A binder for this site on a YbjN domain-containing protein from Bacteroidota faces a mixed chemical problem: it must cover oily and aromatic side chains on a set of strands while accommodating the charged and polar groups around them. The structures and binding outcomes here are computational estimates, and none has been measured.

Target: MKRGYVLILVFSLTISAFSQLKKAKMDNEWMGEILNEICREVKGQSGYWEADYLGRKMMIITDEQNNRMRIIAPISEQKKVKSKMLLEAMEANFDQVLDAKYALYNDVVWAVFVHPLGELAEEQFKDAMSQVFVAANTFGTSYRSTNLVFGGGDK

Starting minibinder: SAEEELLSLFRNNPGGPSHMDLWSFFKNAMGLSWDEAFDFAFKAKRAGSEEEILAVFEEAKRQ

Every mutation is in the binder, whose second and third helices face the target. Each round is compared with the reference, the best design so far.

Round 1. The binder's S24, on helix 2, rests against the target's N106. What follows from S to K at position 24?

Prediction: The variant is far less likely to bind, by the model. No reliable placement emerges, so contacts cannot explain why.

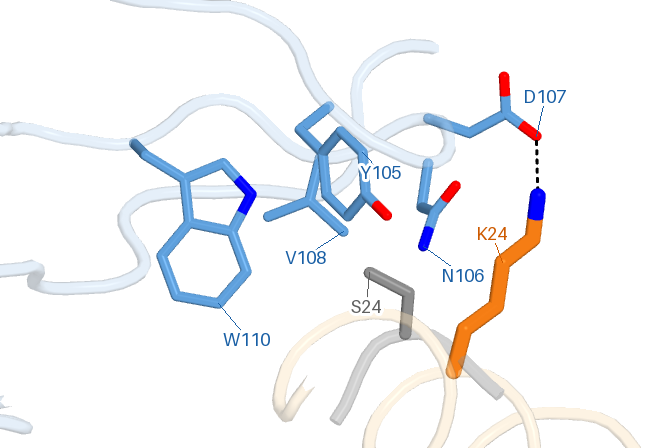
S to K at position 24 near the target's Y105 and N106, with the old side chain gray, the new one orange and target residues blue. Only one of the repeated predictions is pictured each time, with dashes for its possible hydrogen bonds; the text counts only contacts that most of the models share.

Round 2. The binder's S24 touches the target's N106, K27 pairs with E77, and F38 on helix 3 contacts E50, K57, M58, M59 and P74. How do S to L at position 24, K to L at 27 and F to Y at 38 fare together?

Prediction: They are predicted to weaken binding. The binder docks differently, with L24 on the target's F133, Y38 around V134, R144, T146 and N147, and L27 without a steady partner. No single mutation can be blamed.

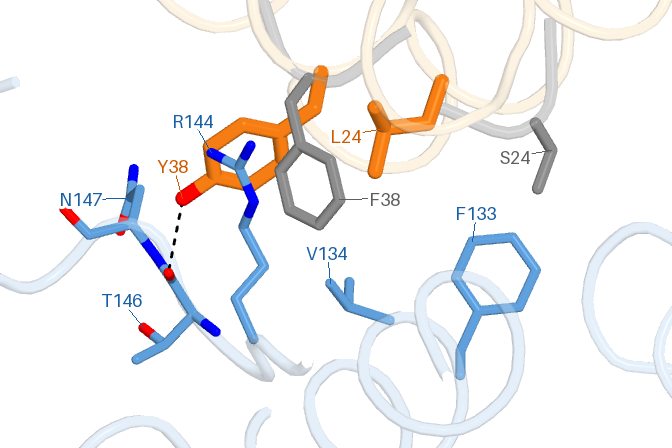
S to L at position 24 and F to Y at 38, with the target's F133, V134 and R144.

Round 3. The binder's G15, in a loop, and M30 have no steady partners, while W34 lies against the target's P74, I75 and S76. What about G to E at position 15, M to F at 30 and W to I at 34?

Prediction: This design is predicted to bind more tightly and becomes the reference. The binder shifts: I34 meets the target's P74, E77 and V108, and W23 gains Y105 and N106. A smaller residue at 34 may let helix 2 settle differently, though E15 and F30 could contribute without steady target contacts.

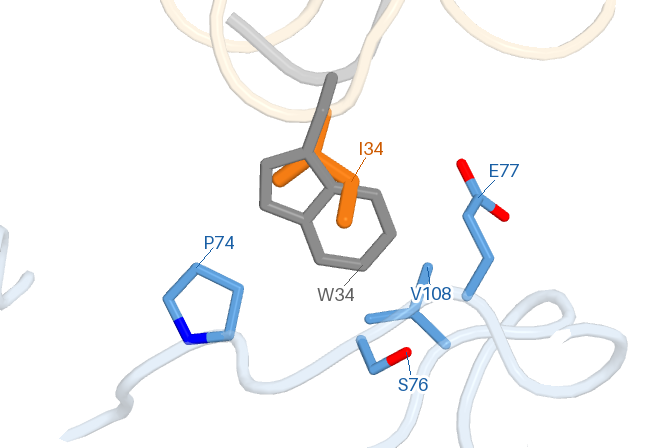
W to I at position 34, with the target's P74, E77 and V108.

Round 4. The binder's W23 lies among the target's Y105, N106, V108 and W110. What does W to H at position 23 do?

Prediction: Binding is predicted to weaken sharply, and no convincing complex forms. Histidine is probably too small and polar to replace tryptophan's broad face.

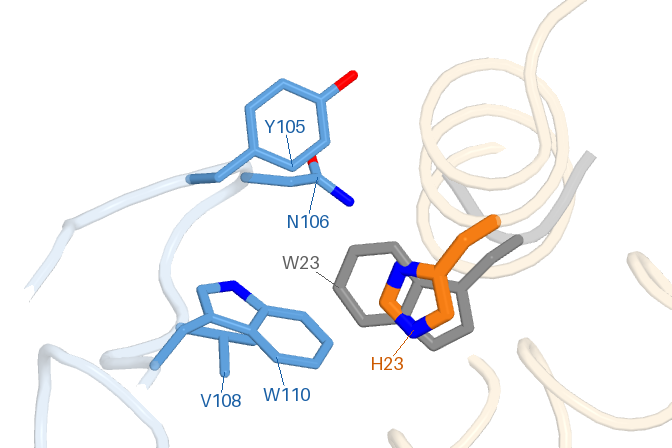
W to H at position 23, with the target's Y105, V108 and W110.

Round 5. The binder's F42 contacts the target's G44 and Y48, and R46 only grazes Q45. How do F to Y at position 42 and R to E at 46 compare?

Prediction: The pair is predicted to strengthen binding and is carried forward. Y42 touches the target's K43 and G44 and hydrogen-bonds to the G44 backbone, while E46 has no steady partner. The added bond may help, but the two mutations share the credit.

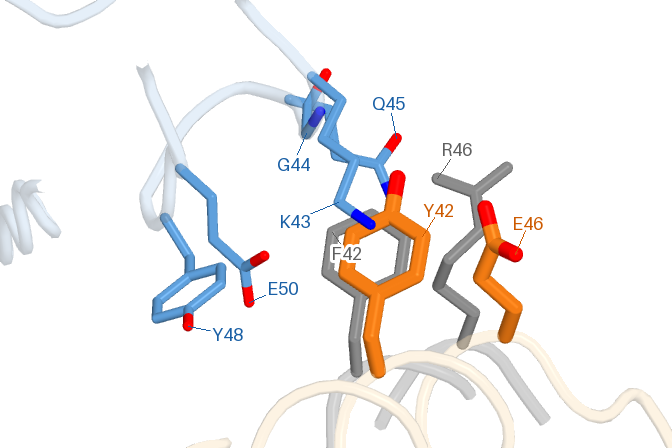
F to Y at position 42 and R to E at 46, with the target's K43, G44 and Q45.

Round 6. The binder's K27 forms a salt bridge with the target's E77, bonds to the N106 backbone and touches V108; F38 covers M59 and W110. What comes of K to H at position 27 and F to A at 38?

Prediction: By the model, binding becomes far less likely, with no dependable placement. Losing either the charge pair or the ring's nonpolar surface could be responsible.

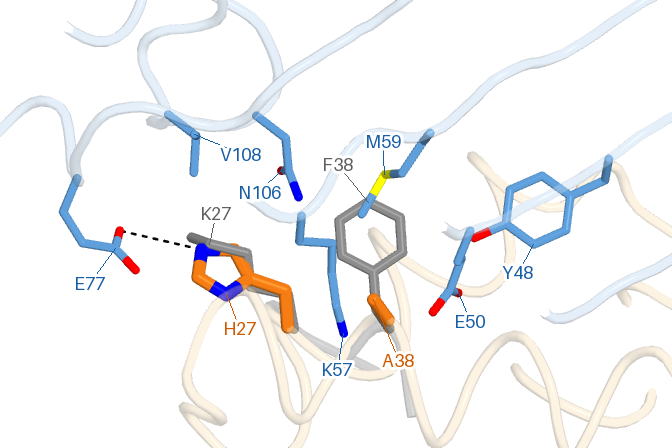
K to H at position 27 and F to A at 38, with the target's M59 and E77.

Round 7. The binder's M20 nestles among the target's I61, I72, Y105 and W110, beside W23 on Y105, N106, V108 and W110. What happens with M to R at position 20 and W to Y at 23?

Prediction: The variant is predicted to bind far more weakly, and its position is uncertain. Burying a charge and shrinking the ring are both plausible costs.

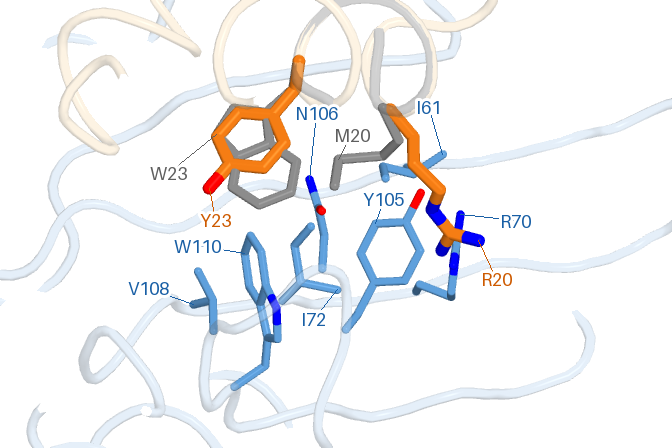
M to R at position 20 and W to Y at 23, with the target's I72, Y105 and W110.

Round 8. The binder's M20 still sits in that nonpolar patch, and K27 pairs with the target's E77. How do M to I at position 20 and K to I at 27 fare?

Prediction: A large weakening of binding is predicted. I20 keeps the old partners and adds the target's M59, while I27 touches P74 and V108. However, the salt bridge disappears and the binder shifts, taking W23 off Y105, N106 and V108. New oily contacts apparently do not compensate.

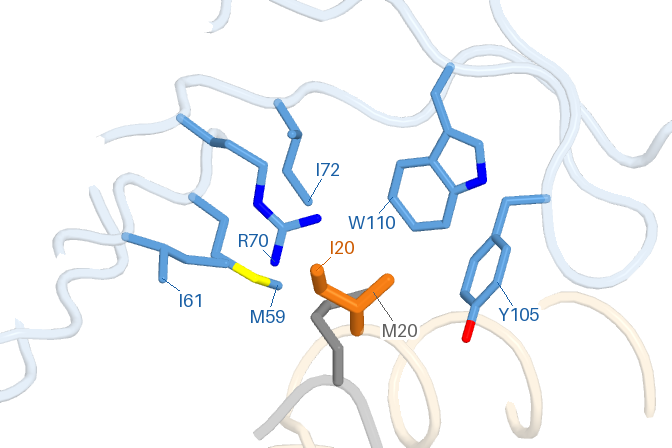
M to I at position 20, with the target's M59, I61, I72 and W110.

Round 9. The binder's F38 covers the target's M59 and W110. What is the effect of F to W at position 38?

Prediction: It is predicted to weaken binding. W38 keeps the target's M59, reaches I72 and hydrogen-bonds to E50, but leaves W110, and the binder's Y42 loses K43. The larger ring may unsettle helix 3.

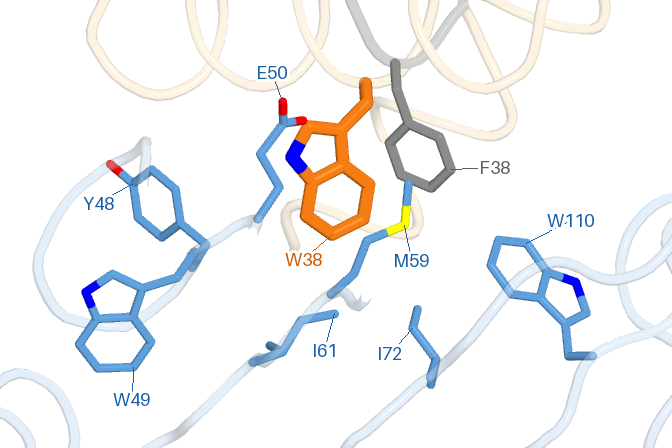
F to W at position 38, with the target's E50, M59, I72 and W110.

Round 10. In the current reference, the binder's S24 hydrogen-bonds to the target's Y105 and N106. What does S to K at position 24 do here?

Prediction: The design is more likely to bind, by the model, and becomes the reference. K24 lies against the target's N106 without those hydrogen bonds, so contacts do not readily explain the gain. The contrast with round 1 suggests that the intervening mutations change what this position accepts.

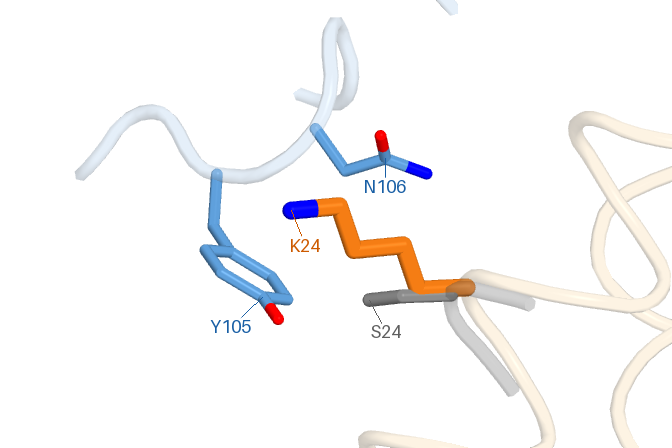
S to K at position 24, with the target's Y105 and N106.

Round 11. The binder's H19 touches the target's Y48, and N28 hydrogen-bonds to N106. What about H to F at position 19 and N to Q at 28?

Prediction: Together they are predicted to weaken binding greatly. F19 adds the target's M59 and I61, Q28 retains the bond, and the binder's Y42 loses K43. These contacts hardly account for so large a drop.

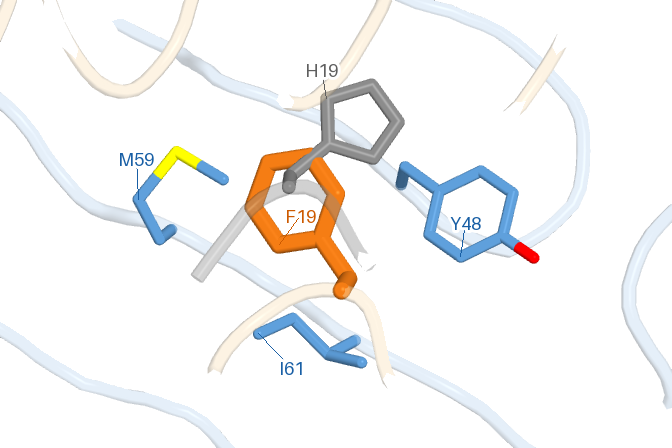
H to F at position 19, with the target's Y48, M59 and I61.

Round 12. The binder's K27 pairs with the target's E77. What follows from K to N at position 27?

Prediction: The variant is predicted to bind more weakly. N27 hydrogen-bonds to the target's N106 instead, which suggests that a short, neutral side chain cannot make up for the salt bridge.

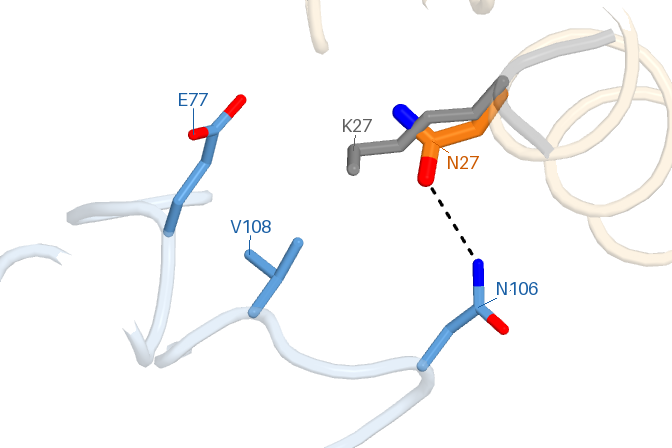
K to N at position 27, with the target's E77 and N106.

Round 13. The binder's F38 covers the target's M59 and W110, and Y42 engages K43 and G44. How do F to Y at position 38 and Y to E at 42 compare?

Prediction: Binding is far less likely, by the model. Y38 keeps the same partners, while E42 loses its loop contacts and sits near the target's E50, where like charges may repel.

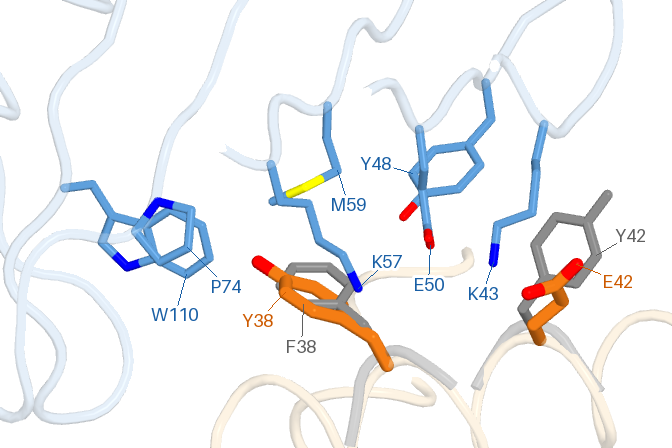
F to Y at position 38 and Y to E at 42, with the target's K43, E50 and M59.

Round 14. With the binder's F38 again on the target's M59 and W110, what does F to Y at position 38 do alone?

Prediction: It is predicted to weaken binding greatly, although the partners are unchanged. The hydroxyl may be costly to bury on this oily surface. Round 13's drop therefore need not come from E42.

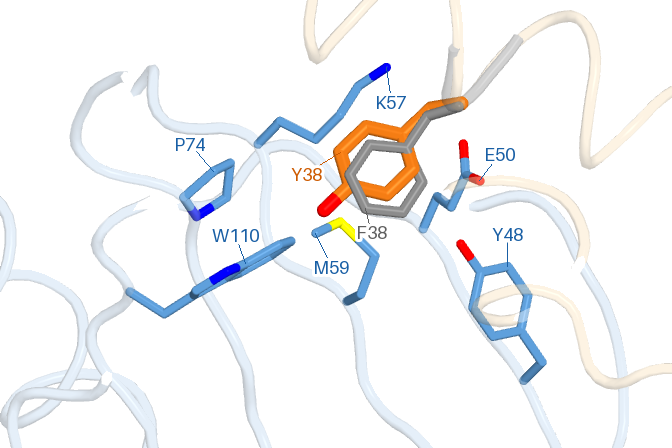
F to Y at position 38, with the target's M59 and W110.

Round 15. The binder's K24 touches the target's N106, L32 in a loop has no steady partner, and Y42 bonds to the G44 backbone. What comes of K to S at position 24, L to I at 32 and Y to F at 42?

Prediction: Weaker binding is predicted. S24 regains hydrogen bonds to the target's Y105 and N106, I32 stays unpartnered, and F42 adds Y48 but loses the backbone bond. Undoing earlier mutations at 24 and 42 is a plausible cause.

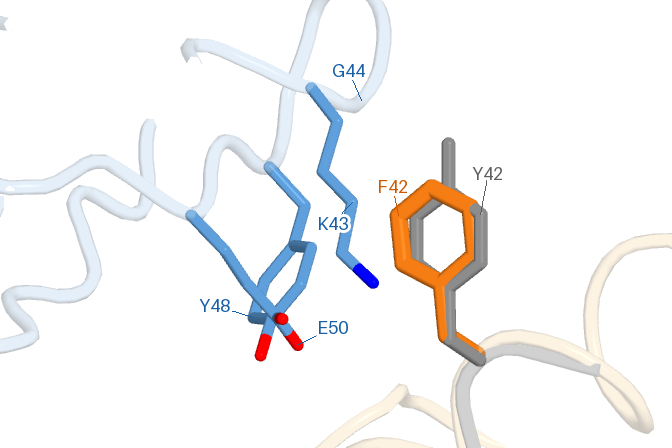
Y to F at position 42, with the target's K43, G44 and Y48.

Round 16. The binder's K24 meets the target's N106, I34 meets P74 and V108, and Y42 meets K43 and G44. What about K to F at position 24, I to V at 34 and Y to W at 42?

Prediction: This design is predicted to bind much more weakly. F24 spreads over the target's Y105, N106 and W110, V34 trades V108 for S76, and W42 adds Y48 but lacks the backbone bond. The binder's M20 and W23 both leave Y105, perhaps displaced by the new ring at 24.

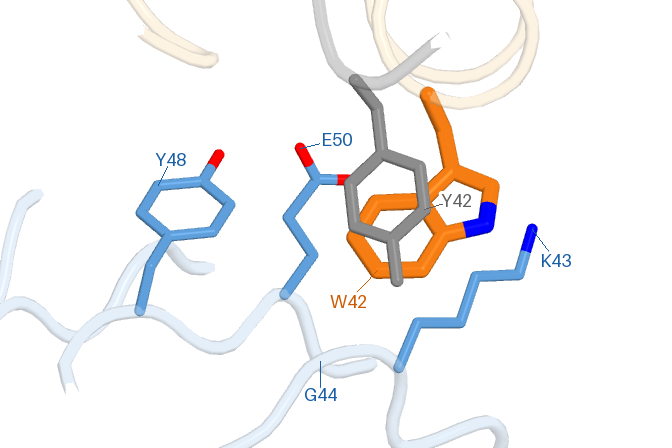
Y to W at position 42, with the target's K43, G44 and Y48.

Round 17. The binder's K24, K27 and Y42 engage the target's N106, E77 and G44, respectively. What happens with K to D at position 24, K to E at 27 and Y to F at 42?

Prediction: The model makes binding far less likely and finds no trustworthy arrangement. Repulsion between the binder's E27 and the target's E77 is one possible cause.

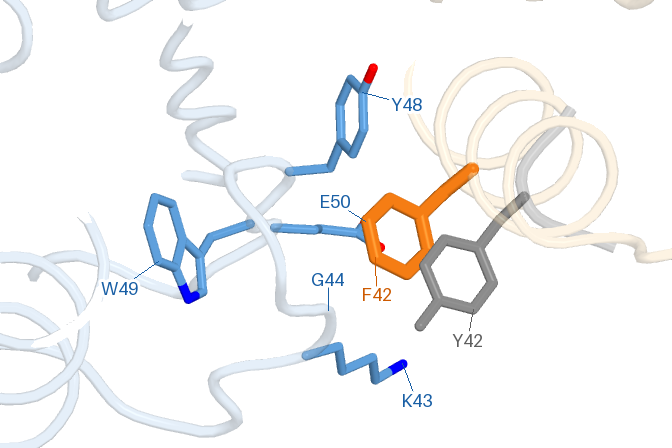
Y to F at position 42, with the target's G44, Y48 and E50.

Round 18. The binder's K24 touches the target's N106, and I34 touches P74 and V108. How do K to L at position 24 and I to L at 34 fare?

Prediction: They are predicted to weaken binding markedly. Both leucines keep the old partners, and L34 adds the target's S76. Yet the binder's W23 loses Y105 and N106, and K27 loses its salt bridge, so either mutation may disturb its neighbors.

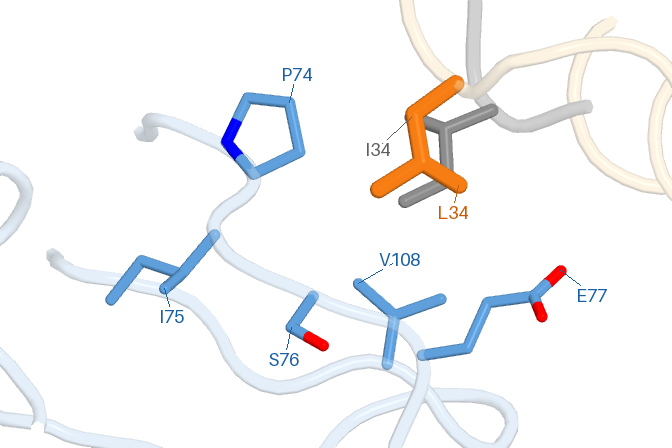
I to L at position 34, with the target's P74, S76 and V108.

The best design is the reference from round 10, predicted to bind far more tightly than the start, with a confidently modelled interface. It carries E15, K24, F30, I34, Y42 and E46.

Final sequence: SAEEELLSLFRNNPEGPSHMDLWKFFKNAFGLSIDEAFDFAYKAKEAGSEEEILAVFEEAKRQ

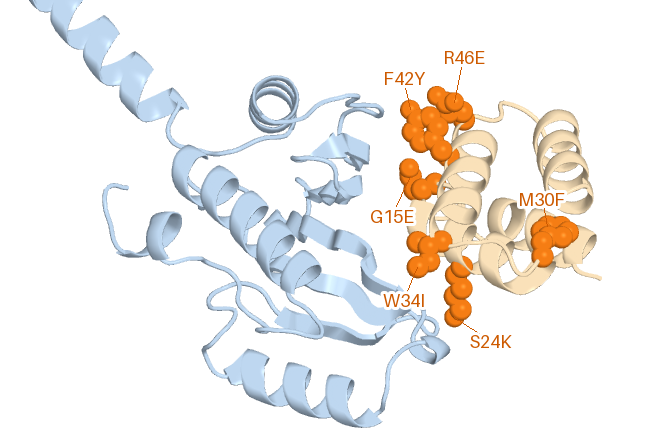
The final complex, with the target pale blue, the binder pale orange and side chains that differ from the start as orange spheres.

The predictions favor a nonpolar core with polar partners at its edges. In the core, the binder's W23 spans the target's Y105, N106, V108 and W110, and F38 covers M59 and W110. Beside them, M20 meets the target's I72, Y105 and W110, and I34 meets P74 and V108, though neither is tested alone.

At the edges, the predictions favor a positive lysine at 27 facing the target's E77 and, less certainly, tyrosine at 42 bonding to the G44 backbone. Lysine at 24 helps only once the earlier mutations are present. The binder's H19 on the target's Y48 and N28 on N106 round out the rim.

The predictions argue against a smaller, more polar ring at 23, a hydroxyl or extra bulk at 38, and loss of the charge at 27. They also caution against adding oily contacts for their own sake, especially when W23 or the salt bridge loses its place.